The target is the DRBM domain of human large ribosomal subunit protein mL44: NPMGLLVEELKKRNVSAPESRLTRQSGGTTALPLYFVGLYCDKKLIAEGPGETVLVAEEEAARVALRKLYG

The starting design is a 93-residue minibinder: SGKMERVIKTLREAKELLKIADKLEKAVERREGLSPRAREYFERMKRGVKELERLVRIVEKEGITEELYNDIEIIAEYLRHQYERLIEELKAQ

Co-folded model of the target and the binder:
């Protein structure tokens, strides 16, 4: 559960829980629908990730954020 | 046109990434097998390249539209992400 892990790690660092926003998605010409979700803390974008569903995209964004935090 | 050249380049680059990924997949599979996560990223890449090929074929036959161009760019960005994740997973194995 990358979102849960991210929220806990941010809490340890005194950072607000992130807000998820759909930032991009594919249109109607593709048979492979794709979504990008951005994670924002205090209106600042901290990570973005893609997926074949909004949930998968959010999970990927959380993994990107965790990689940036653990470096 | 500039957009057509960009579309063809996008497909070429995606195929090159998949070619590299395929070689790595075979080397790792022979040695120790892919983790489930790595296999998932690799399968996503294959689906993405297949769809990108289909869209480029449409562009070649019918010309480019803003919708087609946008979807091609979105798939390309998705593929780069999956490739980066695959490489990271393989390094961790």
């Amino acid at each position: 559960n990358p979102m849960g892990l991210l929220v806990e790690e941010l809490k340890k660092r005194n950072v607000s829980a992130p807000e998820s926003r759909l930032t991009r998605q594919s249109g109607g010409t593709t048979a492979l629908p794709l979504y990008f979700v951005g994670l924002y803390c205090d209106k600042k974008l901290i990570a973005e990730g893609p997926g074949e569903t909004v949930l998968v995209a959010e999970e990927e964004a959380a993994r990107v954020a965790l990689r940036k935090l653990y470096g | 046109s500039g957009k057509m050249e960009r579309v063809i380049k996008t497909l070429r680059e995606a195929k090159e990434l998949l070619k590299i990924a395929d070689k790595l997949e075979k080397a790792v599979e022979r040695r120790e097998g892919l983790s489930p996560r790595a296999r998932e990223y690799f399968e996503r890449m294959k689906r993405g390249v297949k769809e990108l090929e289909r869209l480029v074929r449409i562009v070649e036959k019918e010309g480019i539209t803003e919708e087609l161009y946008n979807d091609i760019e979105i798939i390309a960005e998705y593929l780069r992400h999956q490739y980066e994740r695959l490489i990271e997973e393989l390094k961790a194995q």

The binder's helices 2 and 3 face a site comprising the target's S26 to L34 loop, a neighbouring patch including F36, P50 and E52, and a helix bearing E60, R63, V64 and R67. All structures and outcomes here are computed, and none has been measured. Each mutant is built on, and compared with, the best design so far, called the incumbent. Residues belong to the binder unless marked as the target's.

Does E67T compromise predicted recognition of the target?

Prediction: No, recognition improves, and this mutant becomes the incumbent. On helix 3, threonine keeps glutamate's contact with target T29 but gives up its hydrogen bond to the target G28 backbone. Elsewhere, R47 settles against target E52 and H81 against target E60. The local contacts alone do not explain the gain.

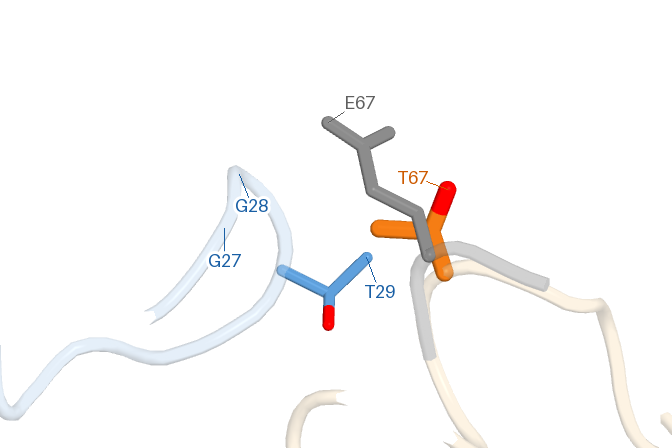
E67T beside target G27, G28 and T29, with the old side chain gray, the new one orange and target residues blue. The close-ups each come from a single predicted structure, whose polar contacts are dashed; the text goes by what most predictions agree on, which may be fewer bonds.

Before E51I goes on an order sheet, is it expected to hurt binding?

Prediction: Yes, binding suffers greatly. On helix 2, E51 lies against target T30, A31 and L32, hydrogen-bonding to that threonine and the alanine's backbone. Isoleucine touches only target L32, and D71 also loses its hold on target T30. This loop appears to need a polar partner here.

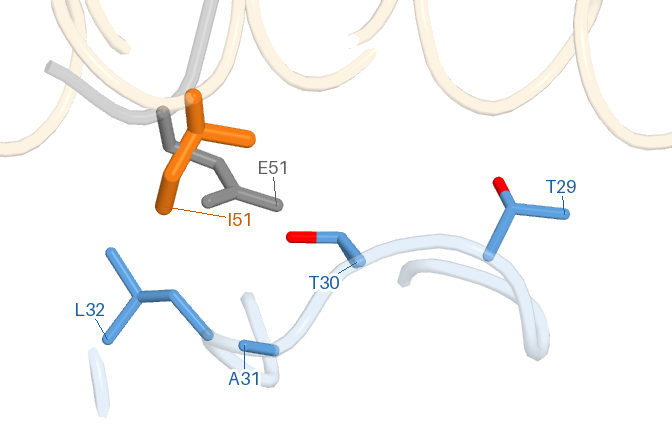
E51I beside target T29, T30, A31 and L32.

Is G48F modelled as a stronger binder than the incumbent, or a weaker one?

Prediction: Neither; it binds equivalently and is not kept. The helix 2 glycine only grazes target L32, whereas phenylalanine covers target L32, L34 and E52. However, Y41 loses its contacts with target E60, which may offset the added packing.

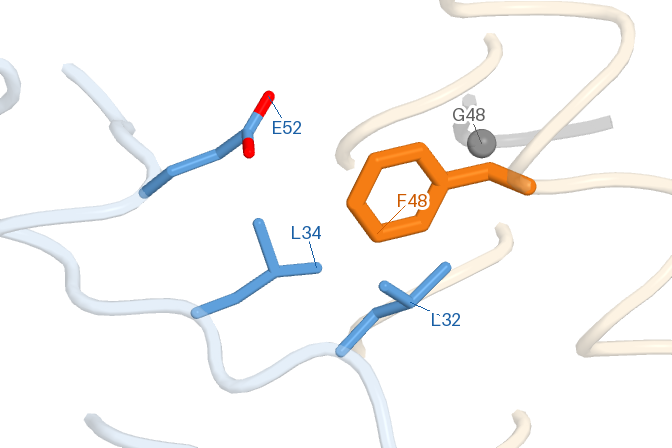
G48F beside target L32, L34 and E52.

Imagine the incumbent with only H81E changed. How would its computed affinity compare?

Prediction: Affinity is lower, so histidine stays. On helix 3, H81 touches target P50 and hydrogen-bonds to target E60. Glutamate retains only the proline contact, and the salt bridge from E88 to target R67 also disappears. An acid probably makes a poor neighbour for target E60.

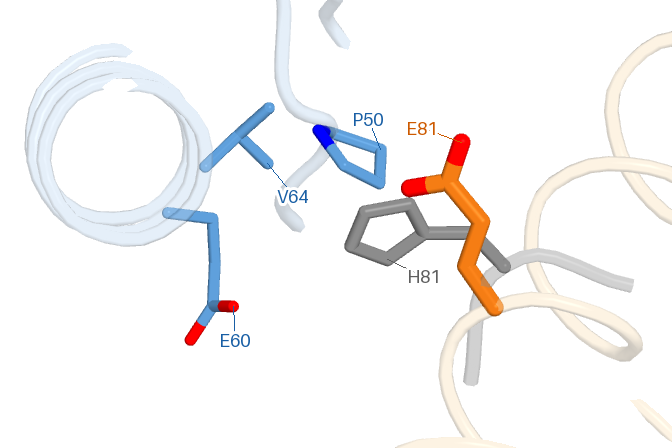
H81E beside target P50, E60 and V64.

Is R37Y/Y78E predicted to bind more tightly or more loosely than the incumbent?

Prediction: Far more loosely, and the pair is dropped. On helix 2, position 37 loses contact with target R63. On helix 3, E78 still meets target L34 and P50 but lacks tyrosine's hydrogen bond to target E52. Both Y41 and R44 let go of target E60. Adding negative charge near this acidic patch may be costly, though neither substitution is tested alone.

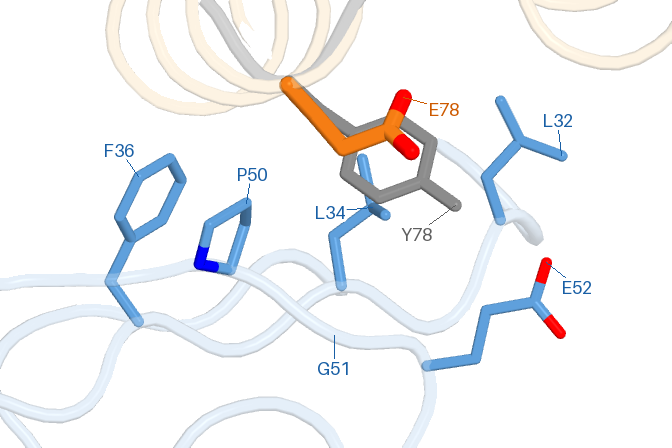
Y78E beside target L32, L34, F36, P50, G51 and E52.

Does H81Y compromise modelled recognition of the target?

Prediction: No, recognition improves, and H81Y joins E67T in the incumbent. Tyrosine preserves the contacts with target P50 and E60, including the hydrogen bond, and also reaches target V64. The larger ring seems to add nonpolar contact while still offering the donor that glutamate lacks.

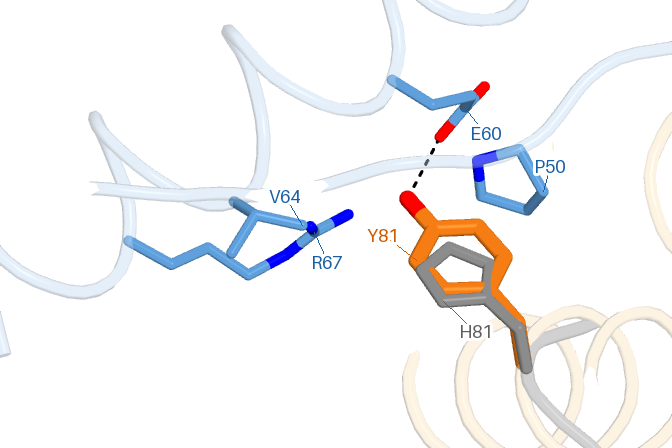
H81Y beside target P50, E60, V64 and R67.

Before ordering R47Y, should you expect it to hurt binding?

Prediction: Yes, binding suffers badly. The helix 2 arginine forms a salt bridge with target E52. Tyrosine instead rests on target L32, which E51 no longer touches. The lost charge pair is a likely cause, and new contacts elsewhere do not compensate.

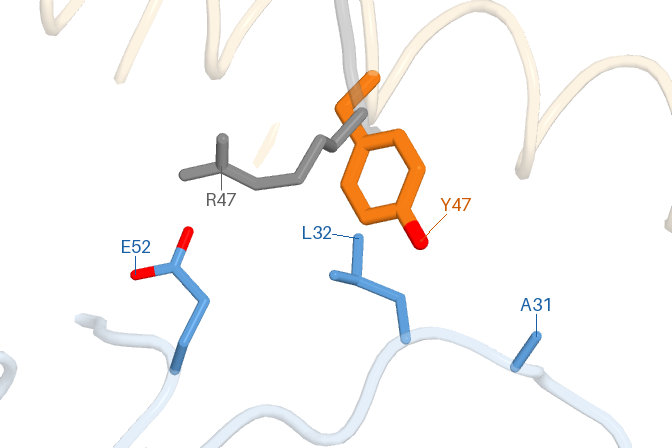
R47Y beside target A31, L32 and E52.

Which better describes R85Q: a stronger predicted binder than the incumbent, or a weaker one?

Prediction: Neither; the two are about equal, and arginine stays. On helix 3, R85 lies against target R67, bringing two positive charges together. Glutamine hardly reaches that residue, so relief of repulsion may be balanced by lost contact.

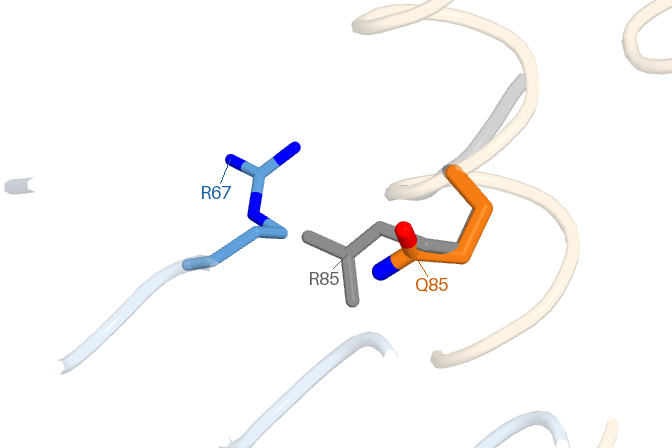
R85Q beside target R67.

Suppose a mutant differs from the incumbent only by Y41H. How would its modelled affinity compare?

Prediction: Affinity is roughly unchanged, and the incumbent stands. On helix 2, tyrosine contacts and hydrogen-bonds to target E60, while histidine merely brushes it. That bond appears dispensable, perhaps because R44 and Y81 also engage the same glutamate.

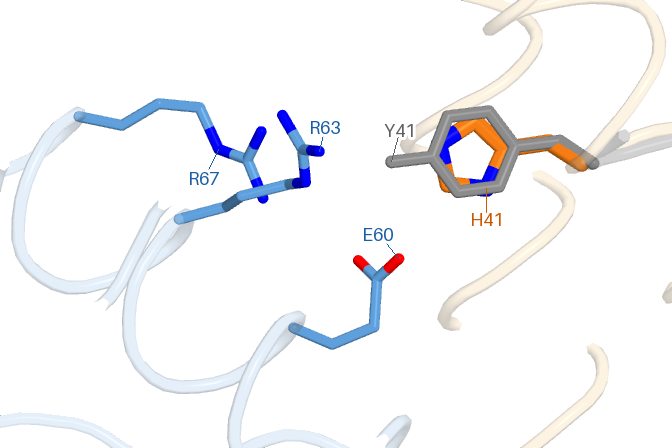
Y41H beside target E60, R63 and R67.

Would you expect Y78F/R85M to hold the target more tightly or more loosely than the incumbent does?

Prediction: More tightly, and both substitutions are carried forward. F78 remains against target L34 and P50, giving up the contact with target G51 and the hydrogen bond to target E52. M85 scarcely meets target R67, which now forms a salt bridge with E84. Keeping the ring while removing a repelling charge may explain the gain, but neither substitution can be credited alone.

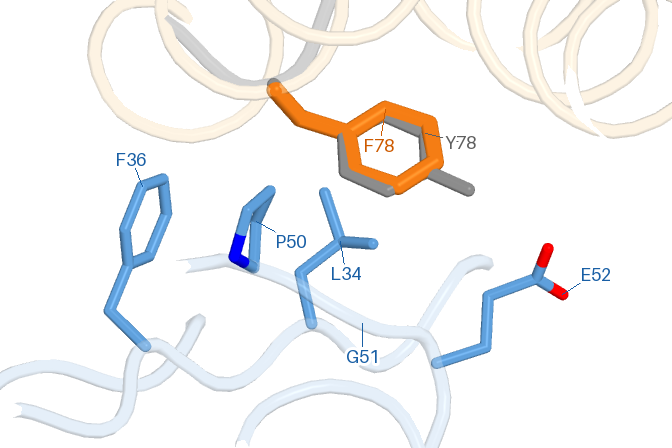
Y78F beside target L34, F36, P50, G51 and E52.

Does A27E compromise computed recognition of the target?

Prediction: No, recognition is unaffected, and the substitution is not kept. Neither alanine nor glutamate makes lasting contact with the target from this helix 1 position. The bridge from E84 to target R67 disappears as a few packing contacts form elsewhere.

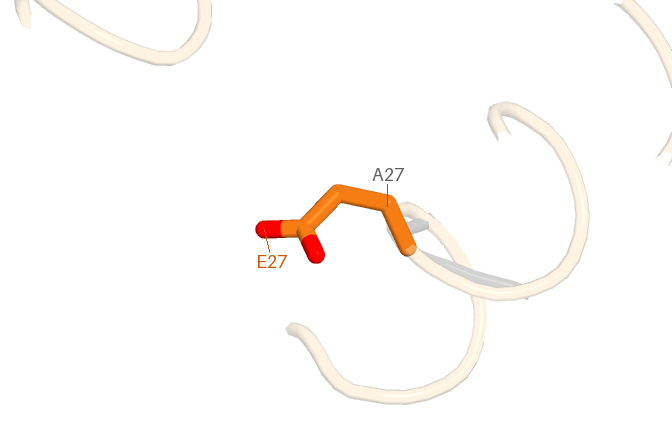
A27E, with no target residue near enough to be drawn.

Before R37L/T67E is ordered, is it predicted to hurt binding?

Prediction: No, it is essentially neutral, and the incumbent stays. Leucine keeps the contact with target R63 without arginine's like charge, while glutamate at 67 largely loses threonine's contact with target T29. Since E67T helps in the starting design, the two effects may cancel, but this mutant cannot separate them.

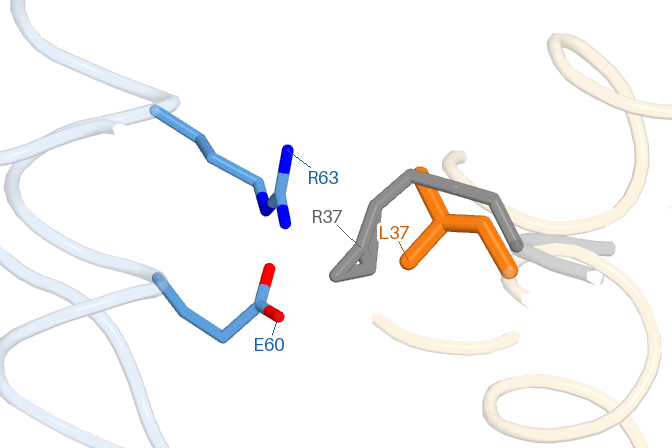
R37L beside target E60 and R63.

Is D71L expected to be a stronger binder than the incumbent, or a weaker one?

Prediction: Neither; it binds equivalently and is not adopted. On helix 3, aspartate hydrogen-bonds to the backbone of target G27, T29 and T30. Leucine simply leans on target T30, while I74 gains contact with target F36. The contacts do not explain why losing these bonds costs so little.

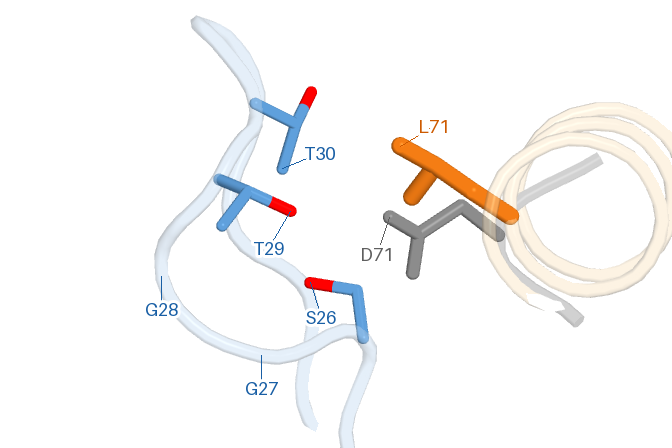
D71L beside target S26, G27, G28, T29 and T30.

Picture the incumbent with L68N as its only change. How would its predicted affinity compare?

Prediction: Affinity is slightly lower, so leucine stays. On helix 3, asparagine makes fuller contact with target T29 than leucine does, and target R67 trades E84 for E89 as its salt-bridge partner. The cause is unclear, though asparagine generally suits a helix less well.

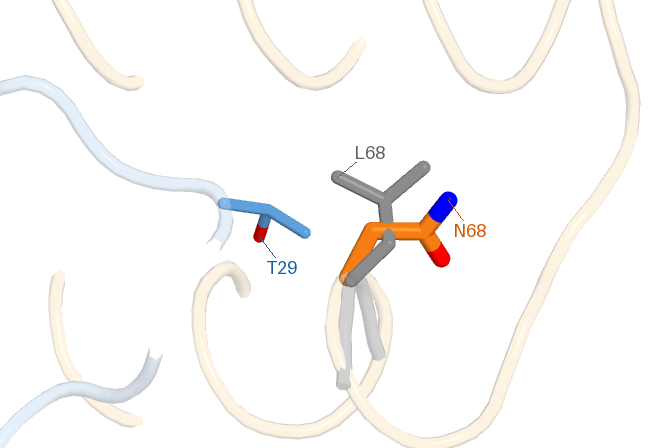
L68N beside target T29.

The best design overall carries E67T/Y78F/H81Y/R85M and is predicted to be far better than the start: SGKMERVIKTLREAKELLKIADKLEKAVERREGLSPRAREYFERMKRGVKELERLVRIVEKEGITETLYNDIEIIAEFLRYQYEMLIEELKAQ

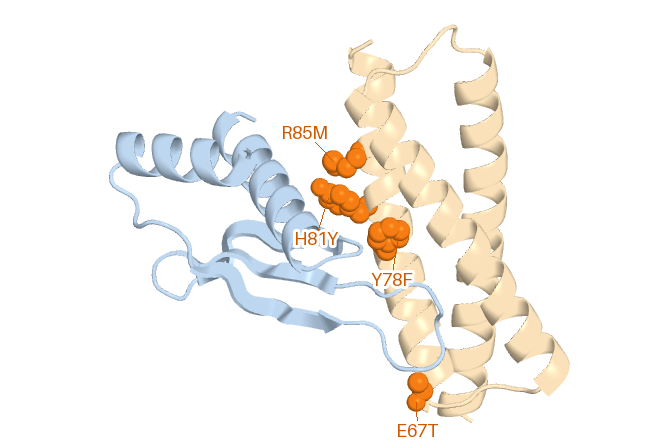
The final complex, with the target pale blue, the binder pale orange and side chains that differ from the start as orange spheres.

For this target, the predictions favor polar anchors on helix 2: arginine at 47 to pair with target E52, and glutamate at 51 to hydrogen-bond with target T30 and A31. On helix 3 they favor threonine at 67 against target T29, an aromatic ring at 78 over target L34 and P50, and tyrosine at 81 spanning target P50, E60 and V64. Uncharged methionine at 85, near target R67, is favored in combination with F78.

They argue against trading the anchors for I51 or Y47, against an acid at 81 and probably at 78, and mildly against asparagine at 68. Positions 27, 41, 48 and 71 tolerate the substitutions tried, so an added contact or a lost hydrogen bond need not change predicted binding.